# Side-chain preferences of a minibinder against RNA polymerase subunit sigma-24

The target was RNA polymerase subunit sigma-24 from Planctomycetota.

Target sequence: MKVARERDRRAWMSDIVDRYEGPLVRYAARITGDLHLAGDVVQETFLRLCRKEERDEEDHIAEWLFTVCRNRAIDALRRGKYRRSLNGAEPPETAVSSPDTIGKREEEDRMVKELEQLPKPQQEVLRLKFQEGLSYREIGRITGNSVTNVGFLIHTGLKRLRERLAGADLTPST

Starting minibinder sequence: SGAEEAVFAAIRTTIETLKAQGLMPPDDADELLDDLEKYRKDPDGLPEAIMMAQMLRVYVENVEAAQ

The predicted pose of the binder on its target:
């Protein structure tokens, strides 16, 4: 029983890392502006997961991971002003993309690029909701927003994103 | 118009399917359906609905990859 439970926990941990590493790196990089810092943040997040005394329900693991990741990323950003400066003037935000869908994303690259231009709160909740599959309630806890404000940020974010993509060319084509 | 209604119906079906399959929490799906209905009643709501549809495609890809 204990060996089988430890084997199951190990498989569960491996599944969690496989499922969340990419998303967490992507998320942390948006906060830190630095992919190397983001990697460090995510590594620490998973180290904390390893030490966590689980009895937590599986459905809360994503919320926990993103909360810890967000907190560590903000912390690293505060301390990492020196690392942020090591890359010169610009953070390498455009280097972060979905790893496995590059060839399928040429048309959707416009949407992703415009998503990056949104005000940070709108961008954050849109990514957490639609790219990471989190609930409004989870997003509220991760970001310190009410569920109502999460809904408002999603609504205004979709409107803003539509305006940017439709920009000069929402012309009716014939 | 008929084409416009077909767009709203397709998006509604997507959200309802995600809800029914347990791929989206019911309360979240209901919030999106609420927003979708607001877009439907708004004379300029179609572009927001289309943007929601594109974001839902991203959502579907991500939850299916996690399966």
């Amino acid at each position: 029983m204990k060996v089988a439970r430890e084997r199951d926990r190990r498989a569960w941990m491996s599944d969690i890392v496989d499922r969340y590493e990419g998303p967490l790196v992507r998320y942390a990089a948006r906060i830190t502006g630095d992919l190397h810092l983001a990697g460090d943040v995510v590594q620490e997040t998973f180290l904390r997961l390893c030490r966590k005394e689980e009895r937590d329900e599986e459905d809360h693991i994503a919320e926990w991971l993103f909360t810890v990741c967000r907190n560590r990323a903000i912390d690293a950003l505060r301390r990492g002003k020196y690392r942020r400066s090591l890359n010169g003037a610009e953070p390498p935000e455009t280097a972060v993309s979905s790893p496995d869908t590059i060839g399928k994303r040429e048309e959707e690259d416009r949407m992703v690029k415009e998503l990056e231009q949104l005000p940070k709160p709108q961008q954050e909740v849109l990514r957490l909701k639609f790219q990471e599959g989190l609930s409004y309630r989870e997003i509220g806890r991760i970001t310190g927003n009410s569920v109502t404000n999460v809904g408002f940020l999603i609504h205004t974010g979709l409107k803003r994103l539509r305006e940017r993509l439709a920009g000069a060319d929402l012309t009716p084509s014939t | 118009s008929g084409a416009e209604e077909a767009v709203f119906a397709a998006i509604r079906t997507t959200i309802e399917t995600l809800k029914a399959q347990g791929l989206m929490p019911p309360d979240d799906a209901d919030e999106l359906l609420d927003d979708l209905e607001k877009y439907r009643k708004d004379p300029d709501g179609l572009p927001e609905a289309i943007m929601m549809a594109q974001m839902l495609r991203v959502y579907v890809e991500n939850v299916e990859a996690a399966q």

All structures and binding outcomes described here were predicted by computation, and none came from an experiment.

## Binder positions 62 and 28

The first step was Asn62→Tyr, in helix 3 of the binder, and the variant's predicted affinity decreased. Neither it nor the starting design could be placed reliably on the target, so no contacts explained the difference. The starting design remained the parent, the best design so far and the basis for the next swap.

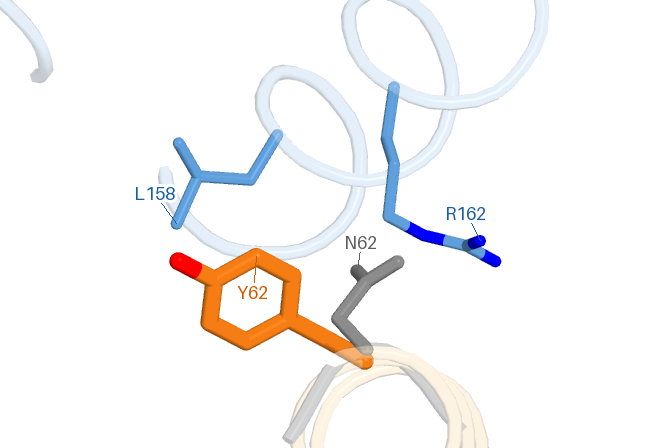
Asn62→Tyr, with the old binder laid onto the new pose, showing the old side chain in gray, the new one in orange, and target Leu158 and Arg162 in blue. Dashes in these pictures mark polar contacts in a single prediction; the text counts only contacts that most of the models share.

When Asn62→Thr was applied instead, predicted binding also went down. The small, branched threonine left the binding mode as uncertain as the aromatic ring had, and the swap was dropped.

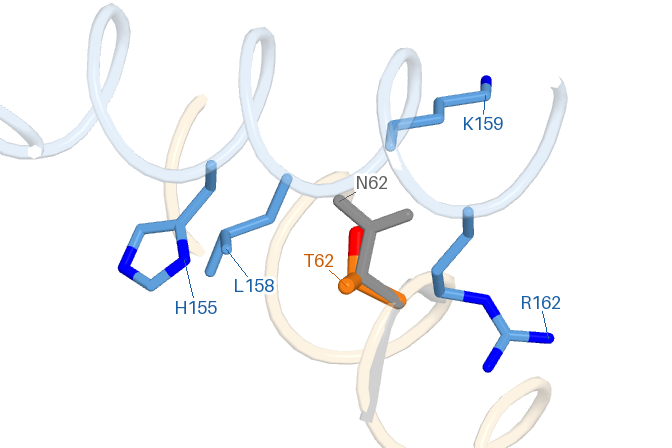
Asn62→Thr, with the old binder laid onto the new pose and target His155, Leu158, Lys159 and Arg162 drawn.

With Asp28→Ser in helix 2, computed affinity increased greatly relative to the parent. A well-defined complex appeared for the first time. Ser28 hydrogen-bonded to target Lys129 through both its backbone and its side chain, and also bonded to the backbone of target Gly133 and Leu134. A small hydroxyl can donate as well as accept hydrogen bonds, which probably suited this loop better than a carboxylate that can only accept them. The Ser28 variant became the parent.

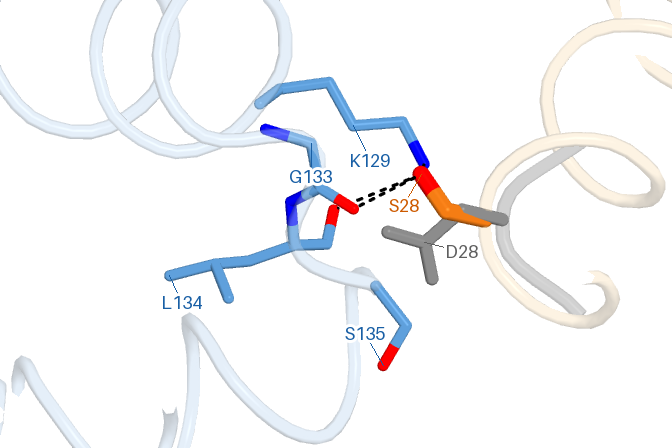
Asp28→Ser, with the old binder laid onto the new pose, beside target Lys129, Gly133, Leu134 and Ser135.

## The face of helix 2 and the end of helix 3

In the model, Leu32→Phe appeared to leave the binder worse at binding the target. Both side chains lay against target Lys129 and Phe130, but with phenylalanine present, binder Ser28 lost its backbone hydrogen bond to Lys129 and its bond to the backbone of target Leu134. The bulkier ring may have nudged helix 2 away from the loop without reaching any new partner. Leu32 was retained.

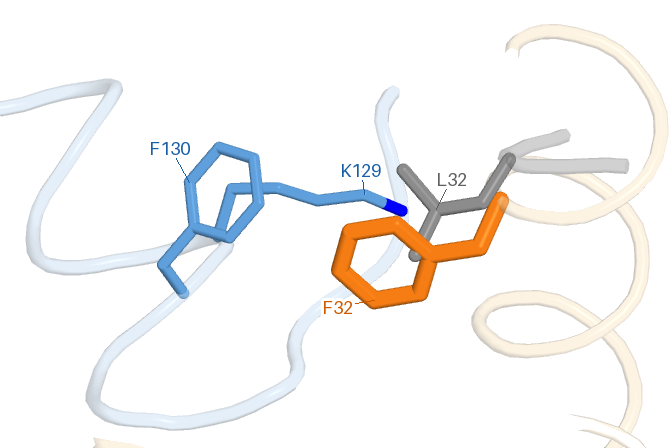
Leu32→Phe beside target Lys129 and Phe130.

Predicted affinity after Asn62→Leu stood above that of the parent. Asparagine had only grazed target Gln131, whereas leucine rested against both Gln131 and Arg26, whose long side chains offer nonpolar surface beneath their polar tips. Elsewhere, binder Arg57 lost a like-charge approach to target Arg105, and binder Glu61 lost its salt bridge to that same arginine. The gain could have reflected the added packing, the rearranged charges or both. Leu62 was carried forward.

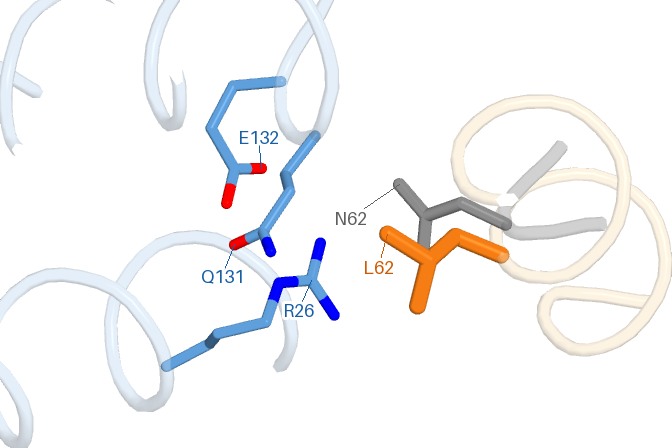
Asn62→Leu with target Arg26, Gln131 and Glu132.

Taken alone, Asp35→Ile gave a variant expected to bind less tightly than the parent. Asp35, in helix 2, had both leaned on target Tyr136 and hydrogen-bonded to it. Isoleucine preserved only the packing, which suggested that the polar bond was worth more than extra hydrophobic surface. Asp35 stayed.

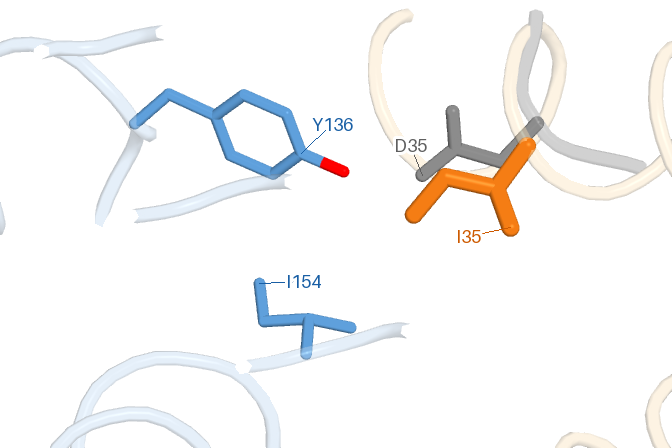
Asp35→Ile with target Tyr136 and Ile154.

The Glu31→Ile variant's predicted affinity decreased sharply. In the parent, Glu31 formed a salt bridge with target Lys129, lay against target Ser135 and Tyr136, and hydrogen-bonded to the Tyr136 backbone. Isoleucine could supply neither the charge nor the hydrogen-bond acceptor, a likely reason why the variant had no dependable placement on the target. It was not kept.

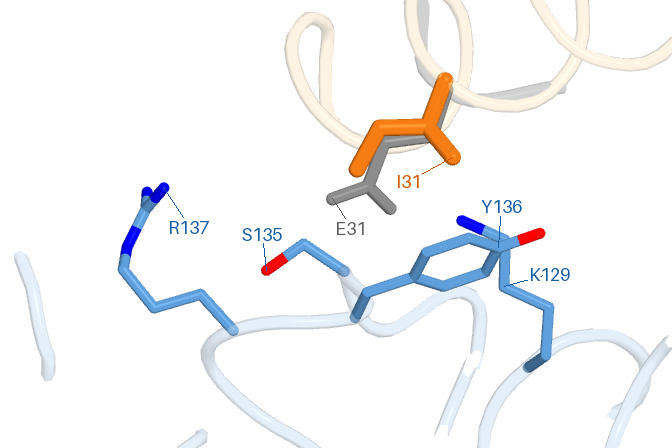
Glu31→Ile, laid onto the parent's pose, with target Lys129, Ser135, Tyr136 and Arg137.

## Helix 3 and the start of helix 2

When Met51→Leu was applied in helix 3, modelled binding went down. Methionine had spanned a largely hydrophobic patch formed by target Met111, Leu158, Leu161, Arg162 and Leu165, of which leucine reached only Leu161 and Arg162. Packing was also lost between binder Glu48 and target Lys159, and between binder Leu56 and target Phe130. In exchange, binder Met55 met target Leu158, and binder Arg57 gained a salt bridge to target Glu108 while approaching the like-charged target Arg105. These adjustments apparently did not make up for leucine's shorter reach, and Met51 remained.

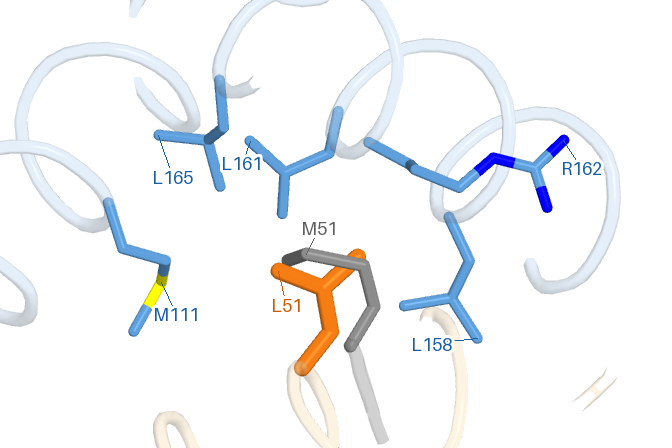
Met51→Leu among target Met111, Leu158, Leu161, Arg162 and Leu165.

With Leu62→Ser, computed affinity decreased relative to the parent. Serine made a hydrogen bond to the backbone of target Gln131 but gave up leucine's packing against that residue and target Arg26. A new hydrogen bond must compete with water, and this one seemed not to repay the lost contact. The parent kept Leu62.

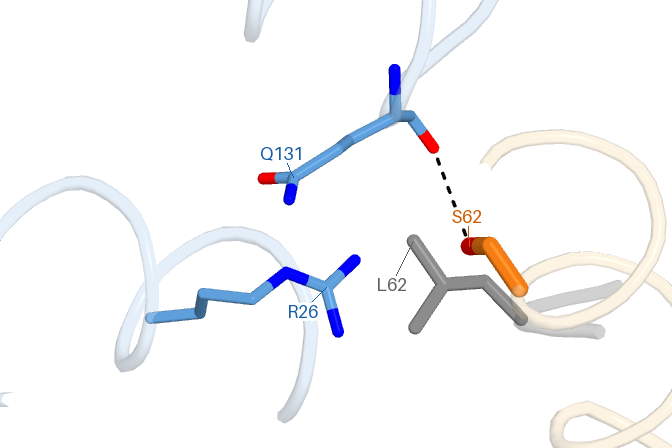
Leu62→Ser with target Arg26 and Gln131.

In the model, Asp27→Glu appeared to leave the binder better at binding the target. From helix 2, aspartate had made only marginal contact with target Ser135. Glutamate settled against that serine and formed a salt bridge with target Arg137. Since the charge was unchanged, the benefit probably came from the reach of the additional methylene group. Glu27 passed into the parent.

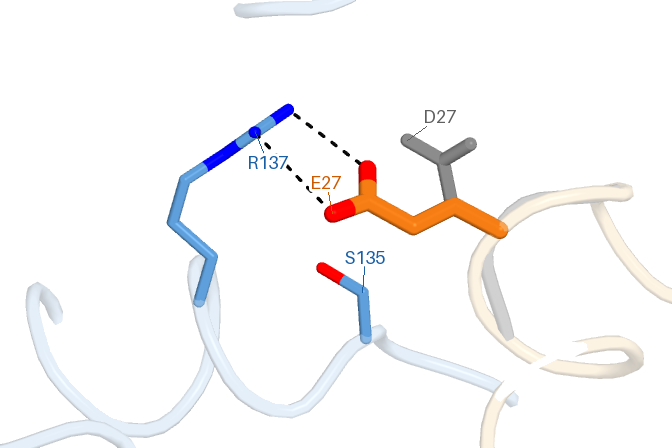
Asp27→Glu with target Ser135 and Arg137.

Predicted affinity after Met51→Ile stood about level with that of the parent. Isoleucine held on to target Leu158, Leu161 and Arg162 but lost Met111 and Leu165, while binder Asp35 gained contact with target His155. Covering the whole patch was therefore apparently unnecessary. Unlike leucine at this position, isoleucine still touched Leu158, which may partly explain why it was tolerated. With no clear gain, Met51 was retained.

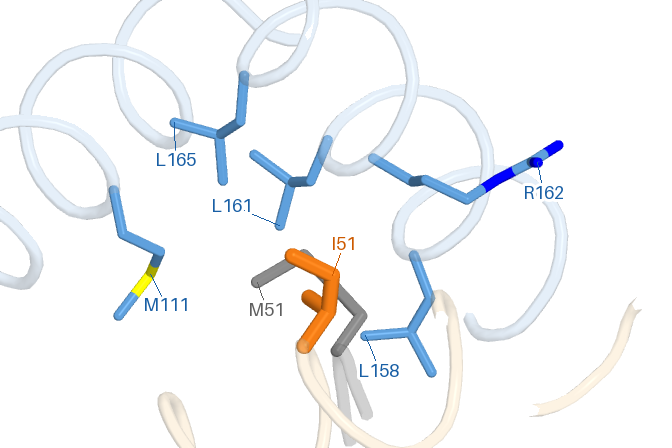
Met51→Ile among target Met111, Leu158, Leu161, Arg162 and Leu165.

## Helix 2 against target residues 129 to 137

Taken alone, the reversion Ser28→Asp was expected to bind far less tightly than the parent. It removed the hydroxyl that had bonded to target Lys129 and the backbone of Gly133 and Leu134, and the complex could no longer be modelled with confidence. Glu27 and Leu62, both acquired since the original swap, did not compensate. Ser28 stayed.

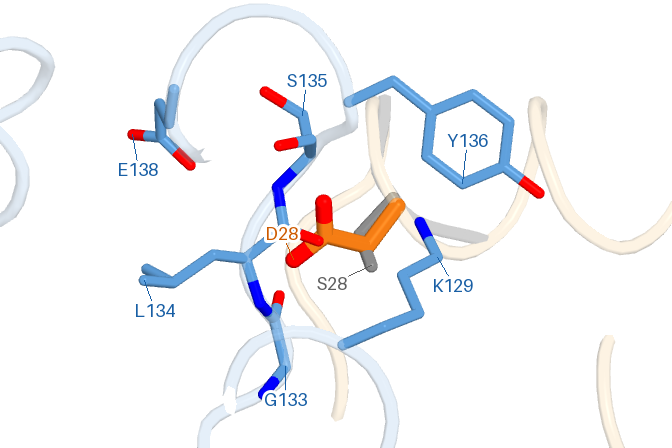
Ser28→Asp, laid onto the parent's pose, with target Lys129, Gly133, Leu134, Ser135, Tyr136 and Glu138.

In the next step, the Glu31→His variant's predicted affinity decreased steeply, and its position on the target became uncertain. Histidine can form hydrogen bonds, but its ring is bulky and usually uncharged. Polarity alone thus seemed insufficient to replace glutamate's pairing with target Lys129 and the Tyr136 backbone. The swap was discarded.

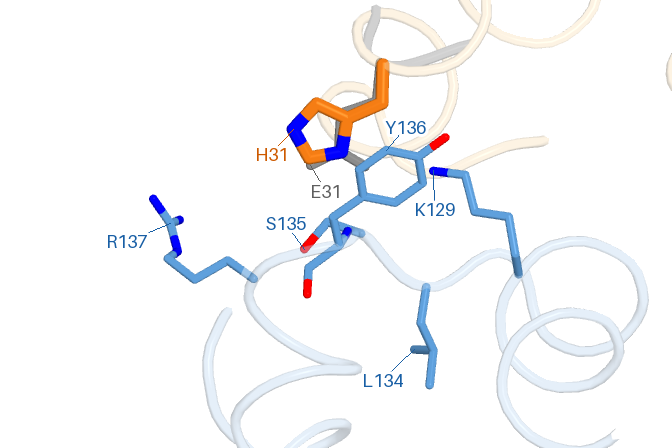
Glu31→His, laid onto the parent's pose, with target Lys129, Leu134, Ser135, Tyr136 and Arg137.

When Glu31→Met was applied, modelled binding again went down by a wide margin, and no reliable complex emerged. Methionine resembles glutamate in length and flexibility but cannot form the salt bridge to target Lys129, which pointed to the carboxylate as the important feature. The parent was unchanged.

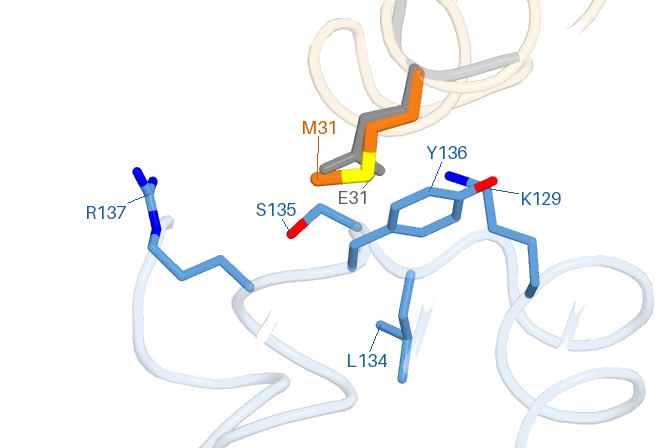
Glu31→Met, laid onto the parent's pose, with target Lys129, Leu134, Ser135, Tyr136 and Arg137.

With Glu31→Asp, computed affinity increased relative to the parent. Aspartate preserved the salt bridge to target Lys129, the packing against Ser135 and Tyr136, and the hydrogen bond to the Tyr136 backbone. The only difference was a lost contact between binder Tyr59 and target Gln131, so the contacts did not explain the gain. One possibility was that the shorter side chain gave up less freedom in making the same interactions. Asp31 was carried forward.

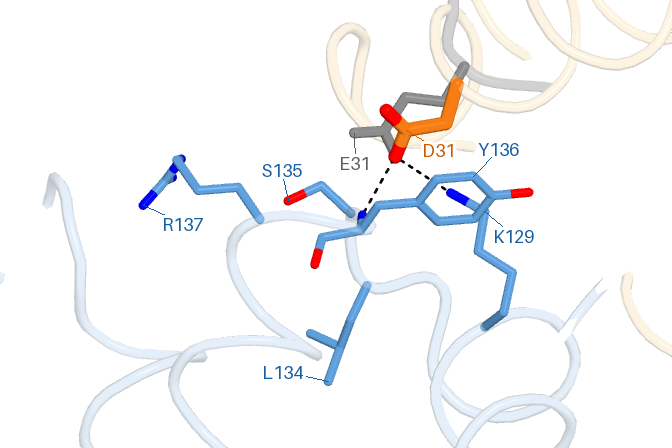
Glu31→Asp with target Lys129, Leu134, Ser135, Tyr136 and Arg137.

## Binder positions 27 and 62

In the model, Glu27→Tyr appeared to leave the binder much worse at binding the target. The salt bridge to target Arg137 disappeared, and tyrosine merely brushed target Ser135. The binder also shifted on the target, and its Glu48 lost contact with target Lys159. Either the missing charge or the bulk of the ring could have unsettled the interface. Glu27 was retained.

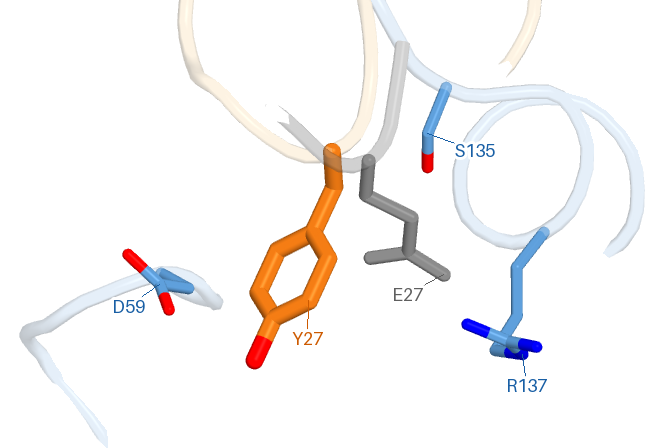
Glu27→Tyr with target Asp59, Ser135 and Arg137.

Predicted affinity after the reversion Leu62→Asn stood roughly level with that of the parent. In this parent, leucine rested on target Gln131 but no longer on Arg26, and asparagine again made only glancing contact with Gln131. Leucine's earlier advantage thus seemed to depend on the rest of the design, perhaps on whether it could reach Arg26. Leu62 was left in place.

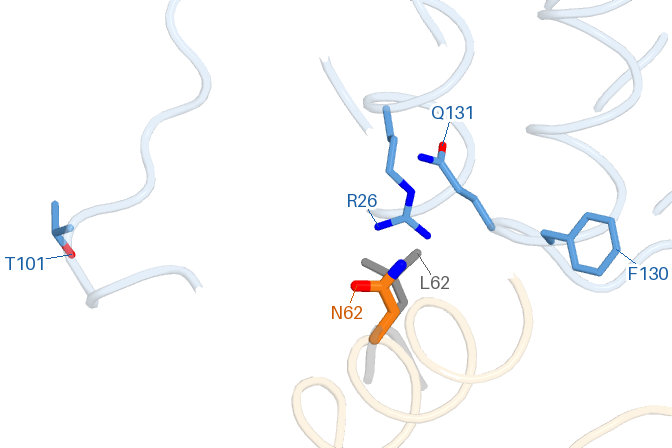
Leu62→Asn with target Arg26, Thr101, Phe130 and Gln131.

## The interface as a whole

The best design overall carried Asp27→Glu, Asp28→Ser, Glu31→Asp and Asn62→Leu. It was predicted to bind far better than the starting design, through a confidently modelled interface.

Final minibinder sequence: SGAEEAVFAAIRTTIETLKAQGLMPPESADDLLDDLEKYRKDPDGLPEAIMMAQMLRVYVELVEAAQ

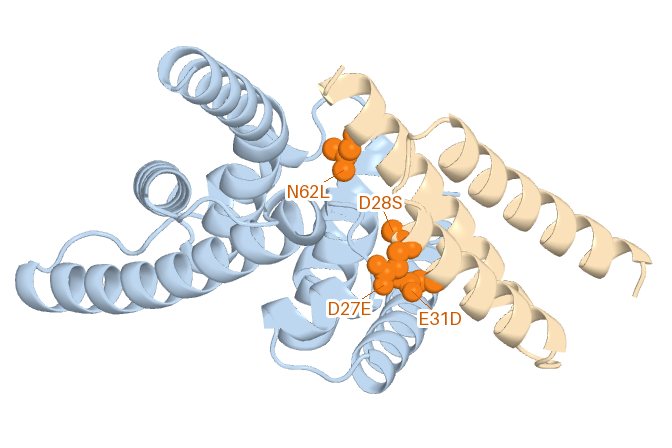
The whole final complex, with the target in pale blue, the binder in pale orange, and the side chains that differ from the start as orange spheres.

Above all, the predictions favored a closely fitted polar face on binder helix 2, set against target residues 129 to 137. This meant a small hydroxyl at position 28 to bond with the target's loop backbone, and a carboxylate at position 31, preferably aspartate, to pair with target Lys129. Position 27 did best with the longer acid, glutamate, which reached target Arg137. Leucine was preferred to phenylalanine at position 32, and a hydrogen-bonding aspartate to isoleucine at position 35.

Helix 3 supplied most of the hydrophobic contact. The predictions favored methionine or isoleucine over leucine at position 51, facing the patch around target Leu158 and Leu161. Binder Met52, Met55, Leu56 and Tyr59 gathered around target Phe130, although no swap tested them. At position 62, leucine was favored over serine, but its advantage over asparagine depended on context.

The changes most strongly disfavored in the predictions were aspartate at position 28, tyrosine at position 27, and every tested swap that removed the negative charge from position 31.